# Mutations of a nanobody at the surface of an Actinomycetospora TfoX N-terminal domain

The starting design is a 116-residue nanobody directed at a TfoX N-terminal domain-containing protein from Actinomycetospora. All structures and binding outcomes described here are computed, not measured.

Target sequence: MGAEESFEALATEQLAVPGVTRRSMFGRDTLLVDGHPYAFRDGERVTLKHPAAGELVAAGRGVVPVMGSRAMRGWVAVPLGSSSLSGLAELAAAARGHLAS

Starting nanobody: EVQLVESGGGLVQAGGSLRLSCAASGSIFDDLMAGWYRQAPGKQRVVVASIMDDDLTDYSNSVKGRFTISRDNAKNTVYLQMNSLKPEDTAVYYCWLENFDGKDYWGQGTQVTVSS

The predicted pose of the binder on its target:
């Protein structure tokens, strides 16, 4: 399954959760919870705001995303095509929980 | 480390303008993202305008062409210029900022009320 199809499947699953919406932000396909972005499609990866982002990167689960020359250390970019939908959904749920607190 | 102080809200008639300011303490304008959210009575808080490093801006469809976000890094301040205000813009407006480590900071909220 390609990255576009994987992100579409994730988005469909996430949109079933109350408070989740989807729109383009900064030219990127974006998921929001209660109006707050928590996931961006970034080519073959999804970039997720995550409370354990550093641990996920250290474990090889993703990479630190960059914006221009700057590292987004509170986010992790996770491969779409090589990740299961349930794995992506679990990471996205953690991102939503982090923003709710 | 970081505190956000909002100002500029108030009561205005439809068609009018307001300028919101959000002053940040410390040297945080090398931050990843800043923005303005609003929450109308009985509704969820939603982003209306955002600005990223390198001055990339984004707006919700409901405010495009009427609102302008900007920042002044020398003053550690983010602005929201709100023109052509409508009663549906009535809400509490919150300044929001995310730093390099992904930590979120919120202002106290400022009431904007637009009368018809």
């Amino acid at each position: 399954m390609g990255a576009e199809e994987s992100f579409e499947a994730l988005a469909t699953e996430q949109l079933a959760v109350p408070g989740v919406t989807r729109r383009s932000m900064f030219g990127r396909d974006t998921l929001l919870v209660d109006g707050h972005p928590y996931a961006f499609r970034d080519g073959e990866r999804v970039t997720l705001k995550h409370p354990a982002a550093g641990e996920l990167v250290a474990a090889g689960r993703g990479v630190v995303p960059v914006m221009g020359s700057r590292a987004m250390r509170g986010w992790v970019a996770v491969p779409l095509g090589s990740s299961s939908l349930s794995g992506l959904a679990e990471l996205a749920a953690a991102a939503r929980g982090h923003l709710a607190s | 480390e970081v505190q956000l102080v909002e100002s500029g809200g108030g009561l205005v008639q439809a068609g009018g303008s307001l300028r919101l300011s959000c002053a940040a303490s410390g040297s945080i304008f090398d931050d990843l993202m800043a923005g303005w959210y609003r929450q109308a009575p009985g509704k969820q808080r939603v982003v209306v305008a955002s600005i990223m490093d390198d001055d990339l801006t984004d707006y919700s469809n409901s405010v495009k062409g009427r609102f302008t976000i900007s920042r002044d890094n020398a003053k550690n301040t983010v602005y929201l210029q709100m023109n052509s205000l409508k009663p549906e813009d009535t809400a509490v407006y919150y300044c929001w900022l995310e730093n390099f480590d992904g930590k979120d900071y919120w202002g106290q909220g400022t009431q904007v009320t637009v009368s018809s």

Residues are numbered sequentially along each chain, without an antibody numbering scheme.

The nanobody sits across several target strands and their adjoining loops. In CDR1, Asp30 pairs with target Arg70, and Leu32 lies against target Met67, Met72 and Trp75. CDR2 gathers around target Phe26, with its Asp58 reaching target Arg23. The acidic CDR3 meets target Lys49 and Arg73, while framework residues Tyr37 and Trp106 rest on target Gly35 and His36, respectively.

Each step is compared with the baseline, meaning the best design up to that point.

## Step 1. L56I

By the model's reckoning, the L56I variant is about as good a binder as the baseline. Leu56 in CDR2 packs against target Phe26, and isoleucine does the same. Moving the branch point of this hydrophobic side chain appears to matter little. The baseline keeps Leu56.

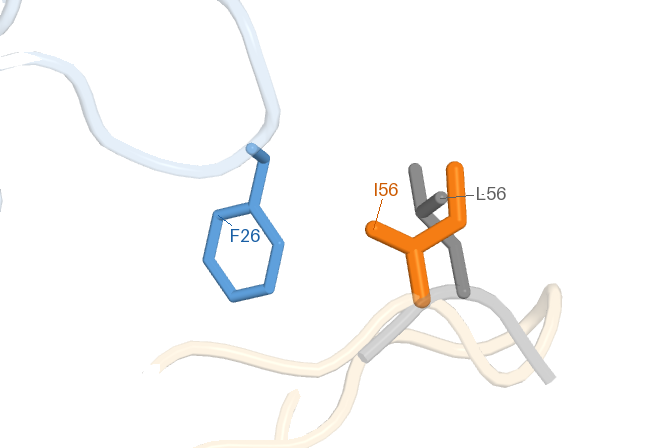
L56I beside target Phe26, with the old side chain gray, the new one orange and target residues blue. These views use one predicted model apiece and draw its polar contacts as dashes; the text goes by what most predictions agree on, which may be fewer bonds.

## Step 2. L56S and F100D

Predicted affinity after L56S and F100D stands above that of the baseline. Ser56 only grazes target Phe26. In CDR3, Phe100 lay against target Arg70; Asp100 gives this up but keeps the backbone hydrogen bond to target Arg73 and adds a salt bridge with it. Binder Asp53 also gains hydrogen bonds to the backbone of target Ser69 and Arg70. An acid plausibly suits this arginine-bearing loop, although the step cannot divide the credit. Both mutations enter the baseline.

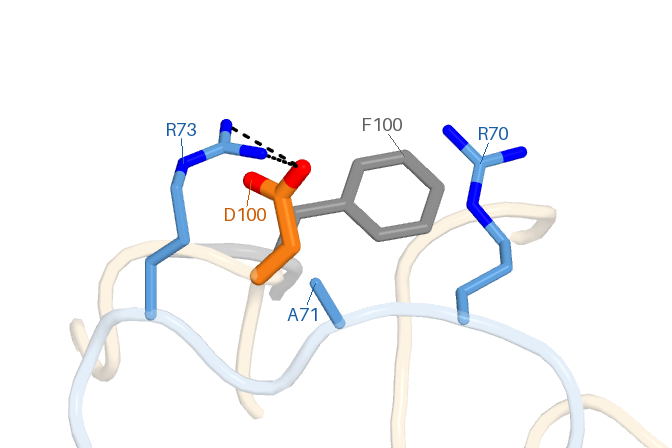
F100D with target Arg70, Ala71 and Arg73.

## Step 3. D58Y

When D58Y is applied, contact with the target should weaken sharply. Asp58 in CDR2 forms a salt bridge with target Arg23, packs against Met25 and Phe26, and hydrogen-bonds to the Phe26 backbone. The tyrosine variant cannot be placed reliably on the target. A bulky, neutral ring presumably cannot replace a carboxylate that serves both a charge and a backbone group. Asp58 stays.

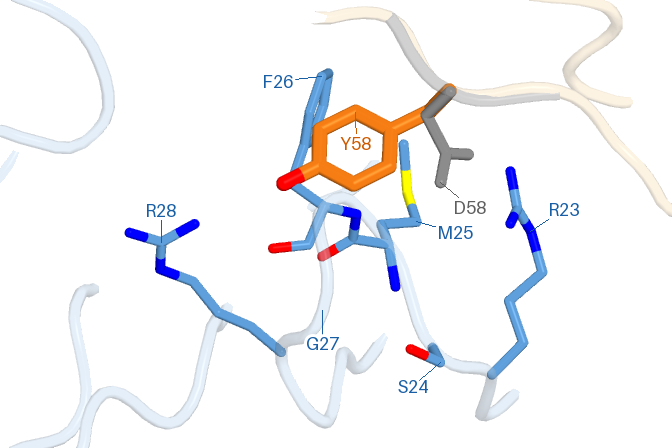
D58Y laid onto the earlier design's pose, near target Arg23, Met25 and Phe26.

## Step 4. G102V

If G102V is made, the nanobody is expected to bind the target less well. Gly102 in CDR3 hydrogen-bonds through its backbone to target Lys49, whereas valine leans on target Gly74. Binder Asp100 also loses its backbone bond to target Arg73, and Asp101 its salt bridge there. The loop may need glycine's small size or conformational freedom, and the mutation is dropped.

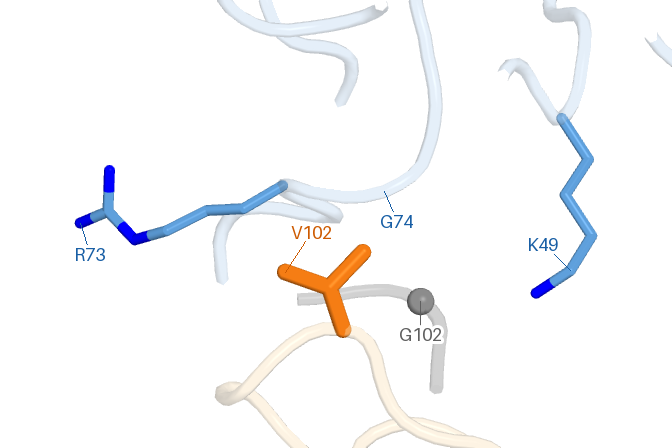
G102V with target Lys49, Arg73 and Gly74.

## Step 5. E98I

The E98I variant probably binds the target worse. Glu98 in CDR3 forms a salt bridge with target Lys49 and both hydrogen-bonds to and packs against target Trp75. Isoleucine retains only the packing, and the link from binder Asp101 to target Arg73 is among other losses. Hydrophobic contact alone seems insufficient here, so Glu98 remains.

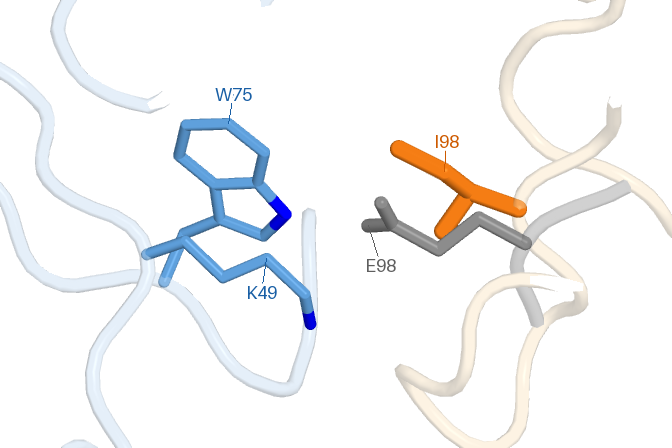
E98I with target Lys49 and Trp75.

## Step 6. M52L and E98N

With M52L and E98N together, the model finds a weaker binder than the baseline. Leu52 in CDR2 keeps methionine's packing on target Phe26 and Met67 and adds Gly68. Asn98 still hydrogen-bonds to target Trp75 but loses the packing and the Lys49 salt bridge, while binder Asp100 and Asp101 lose their bonds to target Arg73. The resemblance to step 5 casts suspicion on E98N without isolating it. The pair is not adopted.

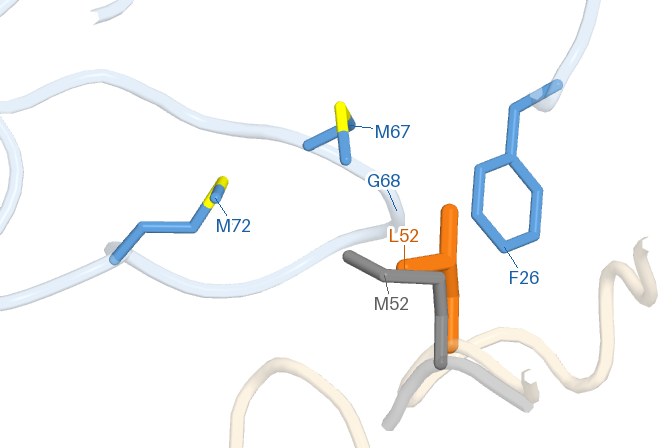
M52L with target Phe26, Met67, Gly68 and Met72.

## Step 7. D104R

Computed affinity after D104R stands roughly level with that of the baseline. Asp104 in CDR3 pairs with target Lys49. Arginine brings a like charge near that lysine, yet packs against it and target Leu99 and hydrogen-bonds to the backbone of target Pro37. These contacts may offset the repulsion, and the original salt bridge looks dispensable. The baseline is unchanged.

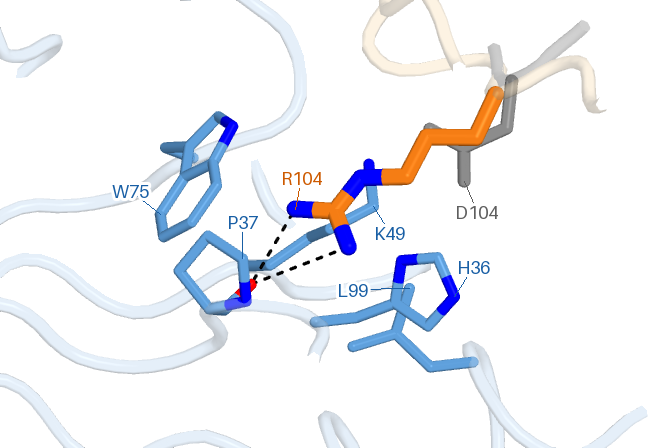
D104R with target His36, Pro37, Lys49 and Leu99.

## Step 8. Y59H

When Y59H is applied, binding should persist essentially unchanged. Tyr59 in CDR2 makes only marginal contact with target Arg23 in this baseline, as does histidine. The side chain appears to contribute little to the interface, and tyrosine is kept.

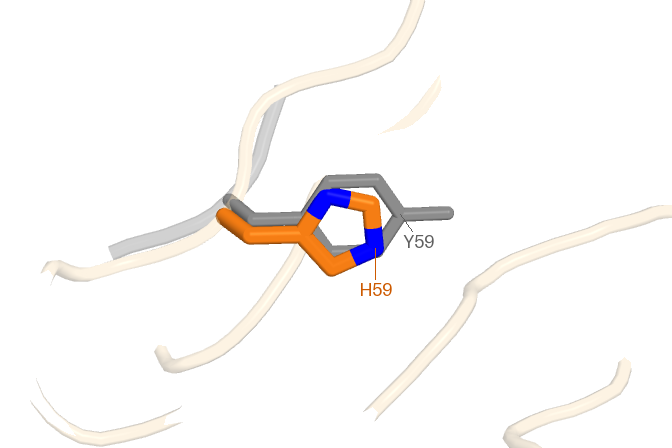
Y59H, with no target residue close enough to be drawn.

## Step 9. D53F and D100F

If D53F and D100F are made, the nanobody is predicted to bind worse. Asp53 in CDR2 lies along target Gly68 to Arg70 and hydrogen-bonds to that loop's backbone; phenylalanine only packs on Arg70. Phe100 keeps backbone bonding to the loop but trades the target Arg73 salt bridge for packing. Both mutations remove polar contacts, and either could be responsible. Neither is carried forward.

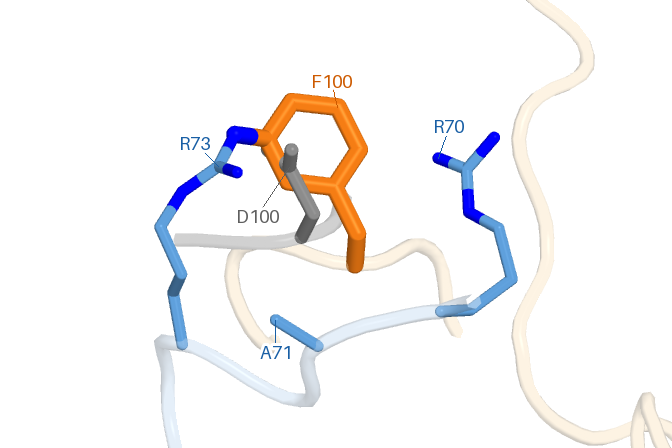
D100F with target Arg70, Ala71 and Arg73.

## Step 10. M52Y

The M52Y variant probably binds the target far worse. Met52 fits against target Phe26 and Met67, and with tyrosine in its place no dependable bound arrangement emerges. A rigid ring with a polar tip may be too large for this hydrophobic site. The mutation is discarded.

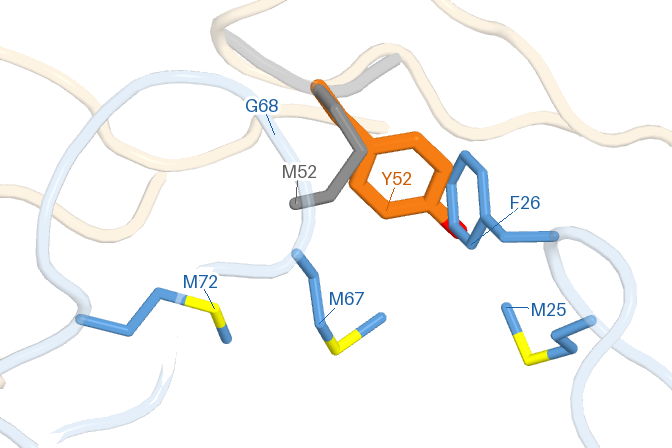
M52Y laid onto the earlier design's pose, near target Phe26, Met67 and Met72.

## Step 11. M52L

By the model's reckoning, M52L alone gives a stronger binder than the baseline. Leucine preserves the packing on target Phe26 and Met67 and extends it to Gly68, although binder Asp30 loses its salt bridge with target Arg70. A compact aliphatic side chain seems to fill this site well. The result also points to E98N as the liability in step 6. Leu52 joins the baseline.

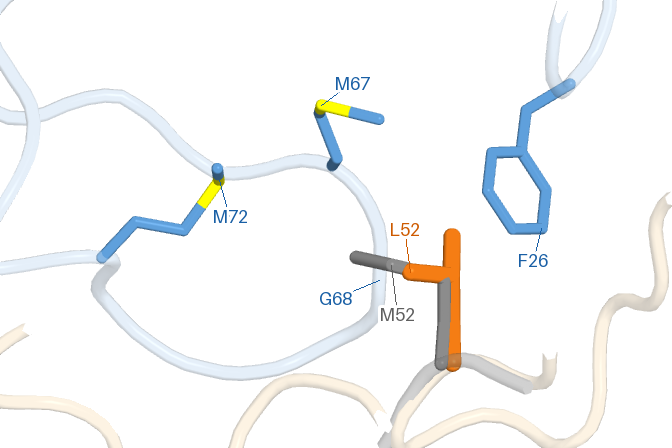
M52L with target Phe26, Met67, Gly68 and Met72.

## Step 12. D100F

Predicted affinity after D100F stands below that of the baseline. Asp100 now forms salt bridges with target Arg70 and Arg73. Phenylalanine keeps the backbone bonds to target Arg73 and Gly74 but replaces charge pairing with packing on Arg70 and Ala71, and binder Asp53 lets go of Arg70. This isolated reversal supports a contribution from F100D in step 2. Asp100 is retained.

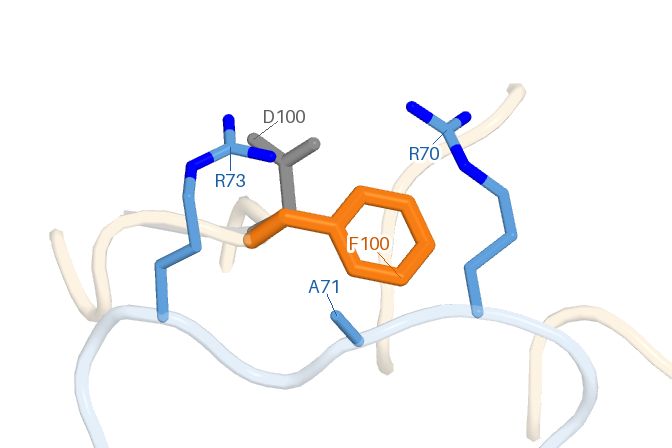
D100F with target Arg70, Ala71 and Arg73.

## Step 13. D30Y and D58E

When D30Y and D58E are applied, contact with the target should weaken greatly. Asp30 in CDR1 has a backbone hydrogen bond to target Arg70, whereas Tyr30 makes no stable contact. Glu58 reproduces aspartate's contacts with target Arg23, Met25 and Phe26. Elsewhere, binder Asp100 loses its Arg73 salt bridge and its bond to the target Gly74 backbone. The visible losses cluster at that loop, but the longer Glu58 could also shift the nanobody, so neither mutation can be singled out. Both are dropped.

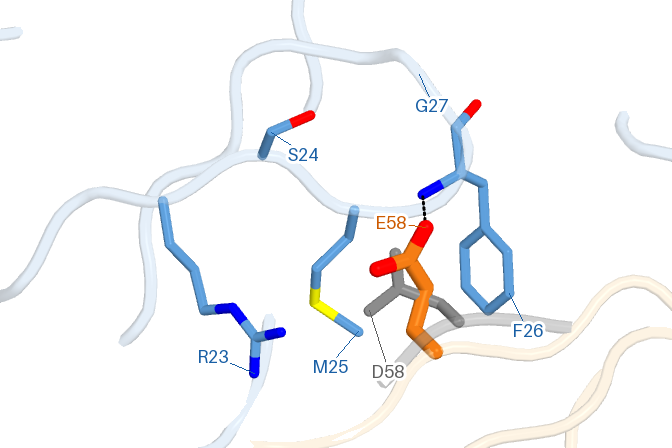
D58E with target Arg23, Met25 and Phe26.

## Step 14. I51F

If I51F is made, the nanobody is expected to bind worse. Position 51 in CDR2 scarcely reaches target Phe26 with either side chain, so its own contacts do not explain the result. Binder Ser50 loses its packing on Phe26, and Asp53 its packing on target Gly68, suggesting that the added bulk distorts CDR2. Ile51 stays.

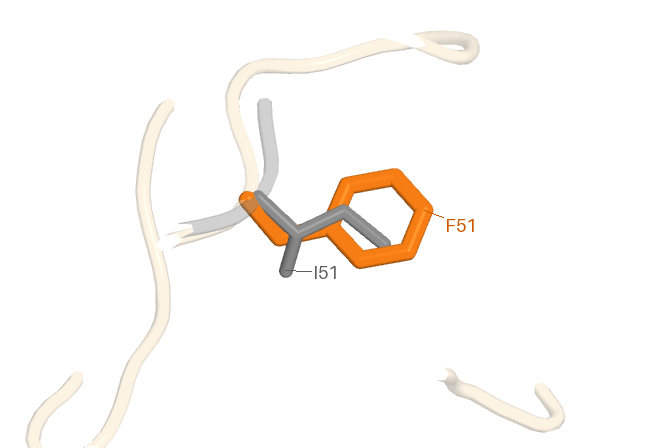
I51F, with no target residue close enough to be drawn.

## Step 15. D104L

The D104L variant probably binds the target better. Leucine gives up the salt bridge with target Lys49 and packs on target His36, which binder Trp106 no longer contacts. Binder Tyr37 gains packing on target Gly35, Arg45 bonds to the backbone of target Asp34, and Asp30 regains its Arg70 salt bridge. With binder Glu98 already serving Lys49, nonpolar packing may be worth more here than another acid, consistent with step 7. Leu104 enters the baseline.

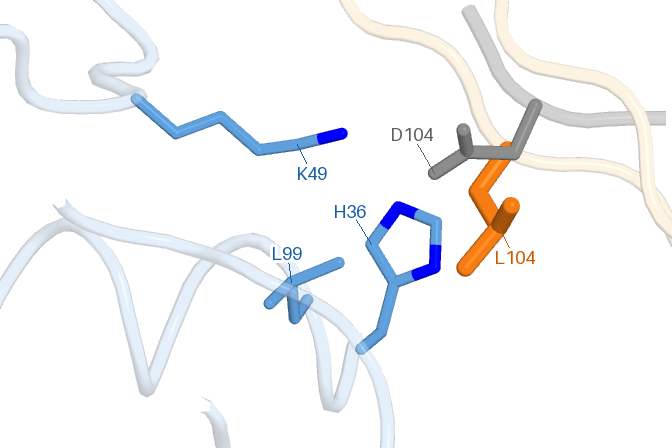
D104L with target His36, Lys49 and Leu99.

## Step 16. D53F

The model rates the D53F variant a much weaker binder than the baseline. Asp53 hydrogen-bonds to the side chain of target Ser69 and the backbone of Ser69 and Arg70. Phenylalanine can only pack, here on target Met67 and Arg70, and binder Asp100 loses its Arg73 salt bridge. Tested alone, the mutation suggests that Asp53 anchors this loop. It is not adopted.

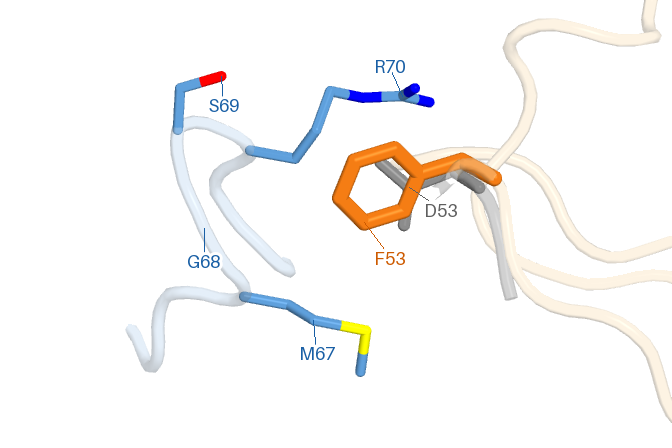
D53F with target Met67, Gly68, Ser69 and Arg70.

## Step 17. M33L and D100F

Computed affinity after M33L and D100F stands far below that of the baseline. Met33 in CDR1 only brushes target Trp75, while Leu33 packs on target Phe26. Phe100 again forfeits the salt bridges with target Arg70 and Arg73, and binder Asp53 exchanges its backbone bond to Arg70 for a salt bridge. The decline exceeds that in step 12, but the baseline differs, so the share due to M33L is uncertain. Neither mutation is kept.

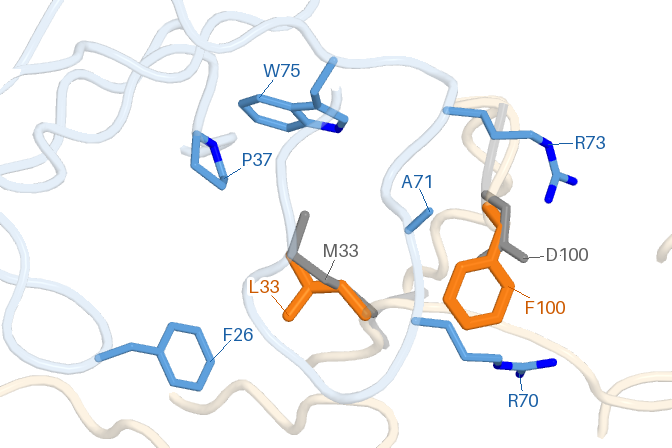
D100F and M33L with target Phe26, Arg70, Arg73 and Trp75.

## The final design

The best design is that of step 15, carrying M52L, L56S, F100D and D104L. It is predicted to bind far better than the starting nanobody, with a confidently modelled interface.

Final nanobody: EVQLVESGGGLVQAGGSLRLSCAASGSIFDDLMAGWYRQAPGKQRVVVASILDDDSTDYSNSVKGRFTISRDNAKNTVYLQMNSLKPEDTAVYYCWLENDDGKLYWGQGTQVTVSS

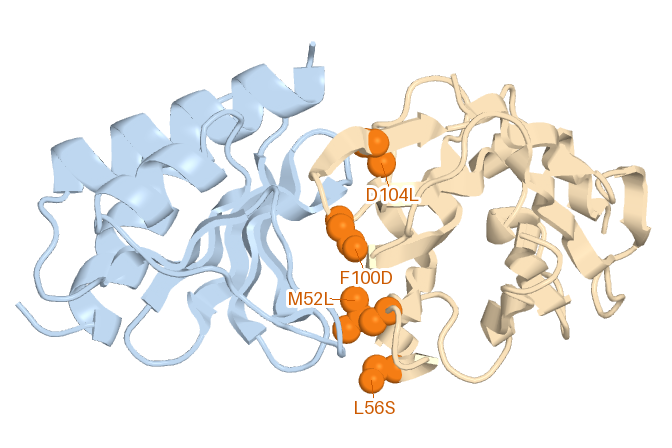
The final complex, with the target pale blue, the nanobody pale orange and side chains that differ from the start as orange spheres.

## What the target wants from a binder

The predictions favor acids placed at specific polar sites. Binder Asp58 meets target Arg23 and the Phe26 backbone, and Glu98 links target Lys49 and Trp75. Asp53 and Asp100 hold the target loop from Gly68 to Gly74 through hydrogen bonds and arginine pairing. Glycine is preferred to valine at binder position 102, probably because it preserves the shape of CDR3.

Moderately sized aliphatic side chains are favored at binder position 52, against target Phe26 and Met67, and at 104, against target His36, where packing outperforms the original salt bridge in the model. Binder positions 56 and 59 appear tolerant of the changes tried.

The predictions argue against removing the acids at binder positions 53, 58, 98 and 100, and against aromatic bulk at 51 and 52. Several unfavorable mutations also loosen contacts with target Arg73 from a distance, so a substitution is best judged by what its neighbors keep as well as by what it touches itself.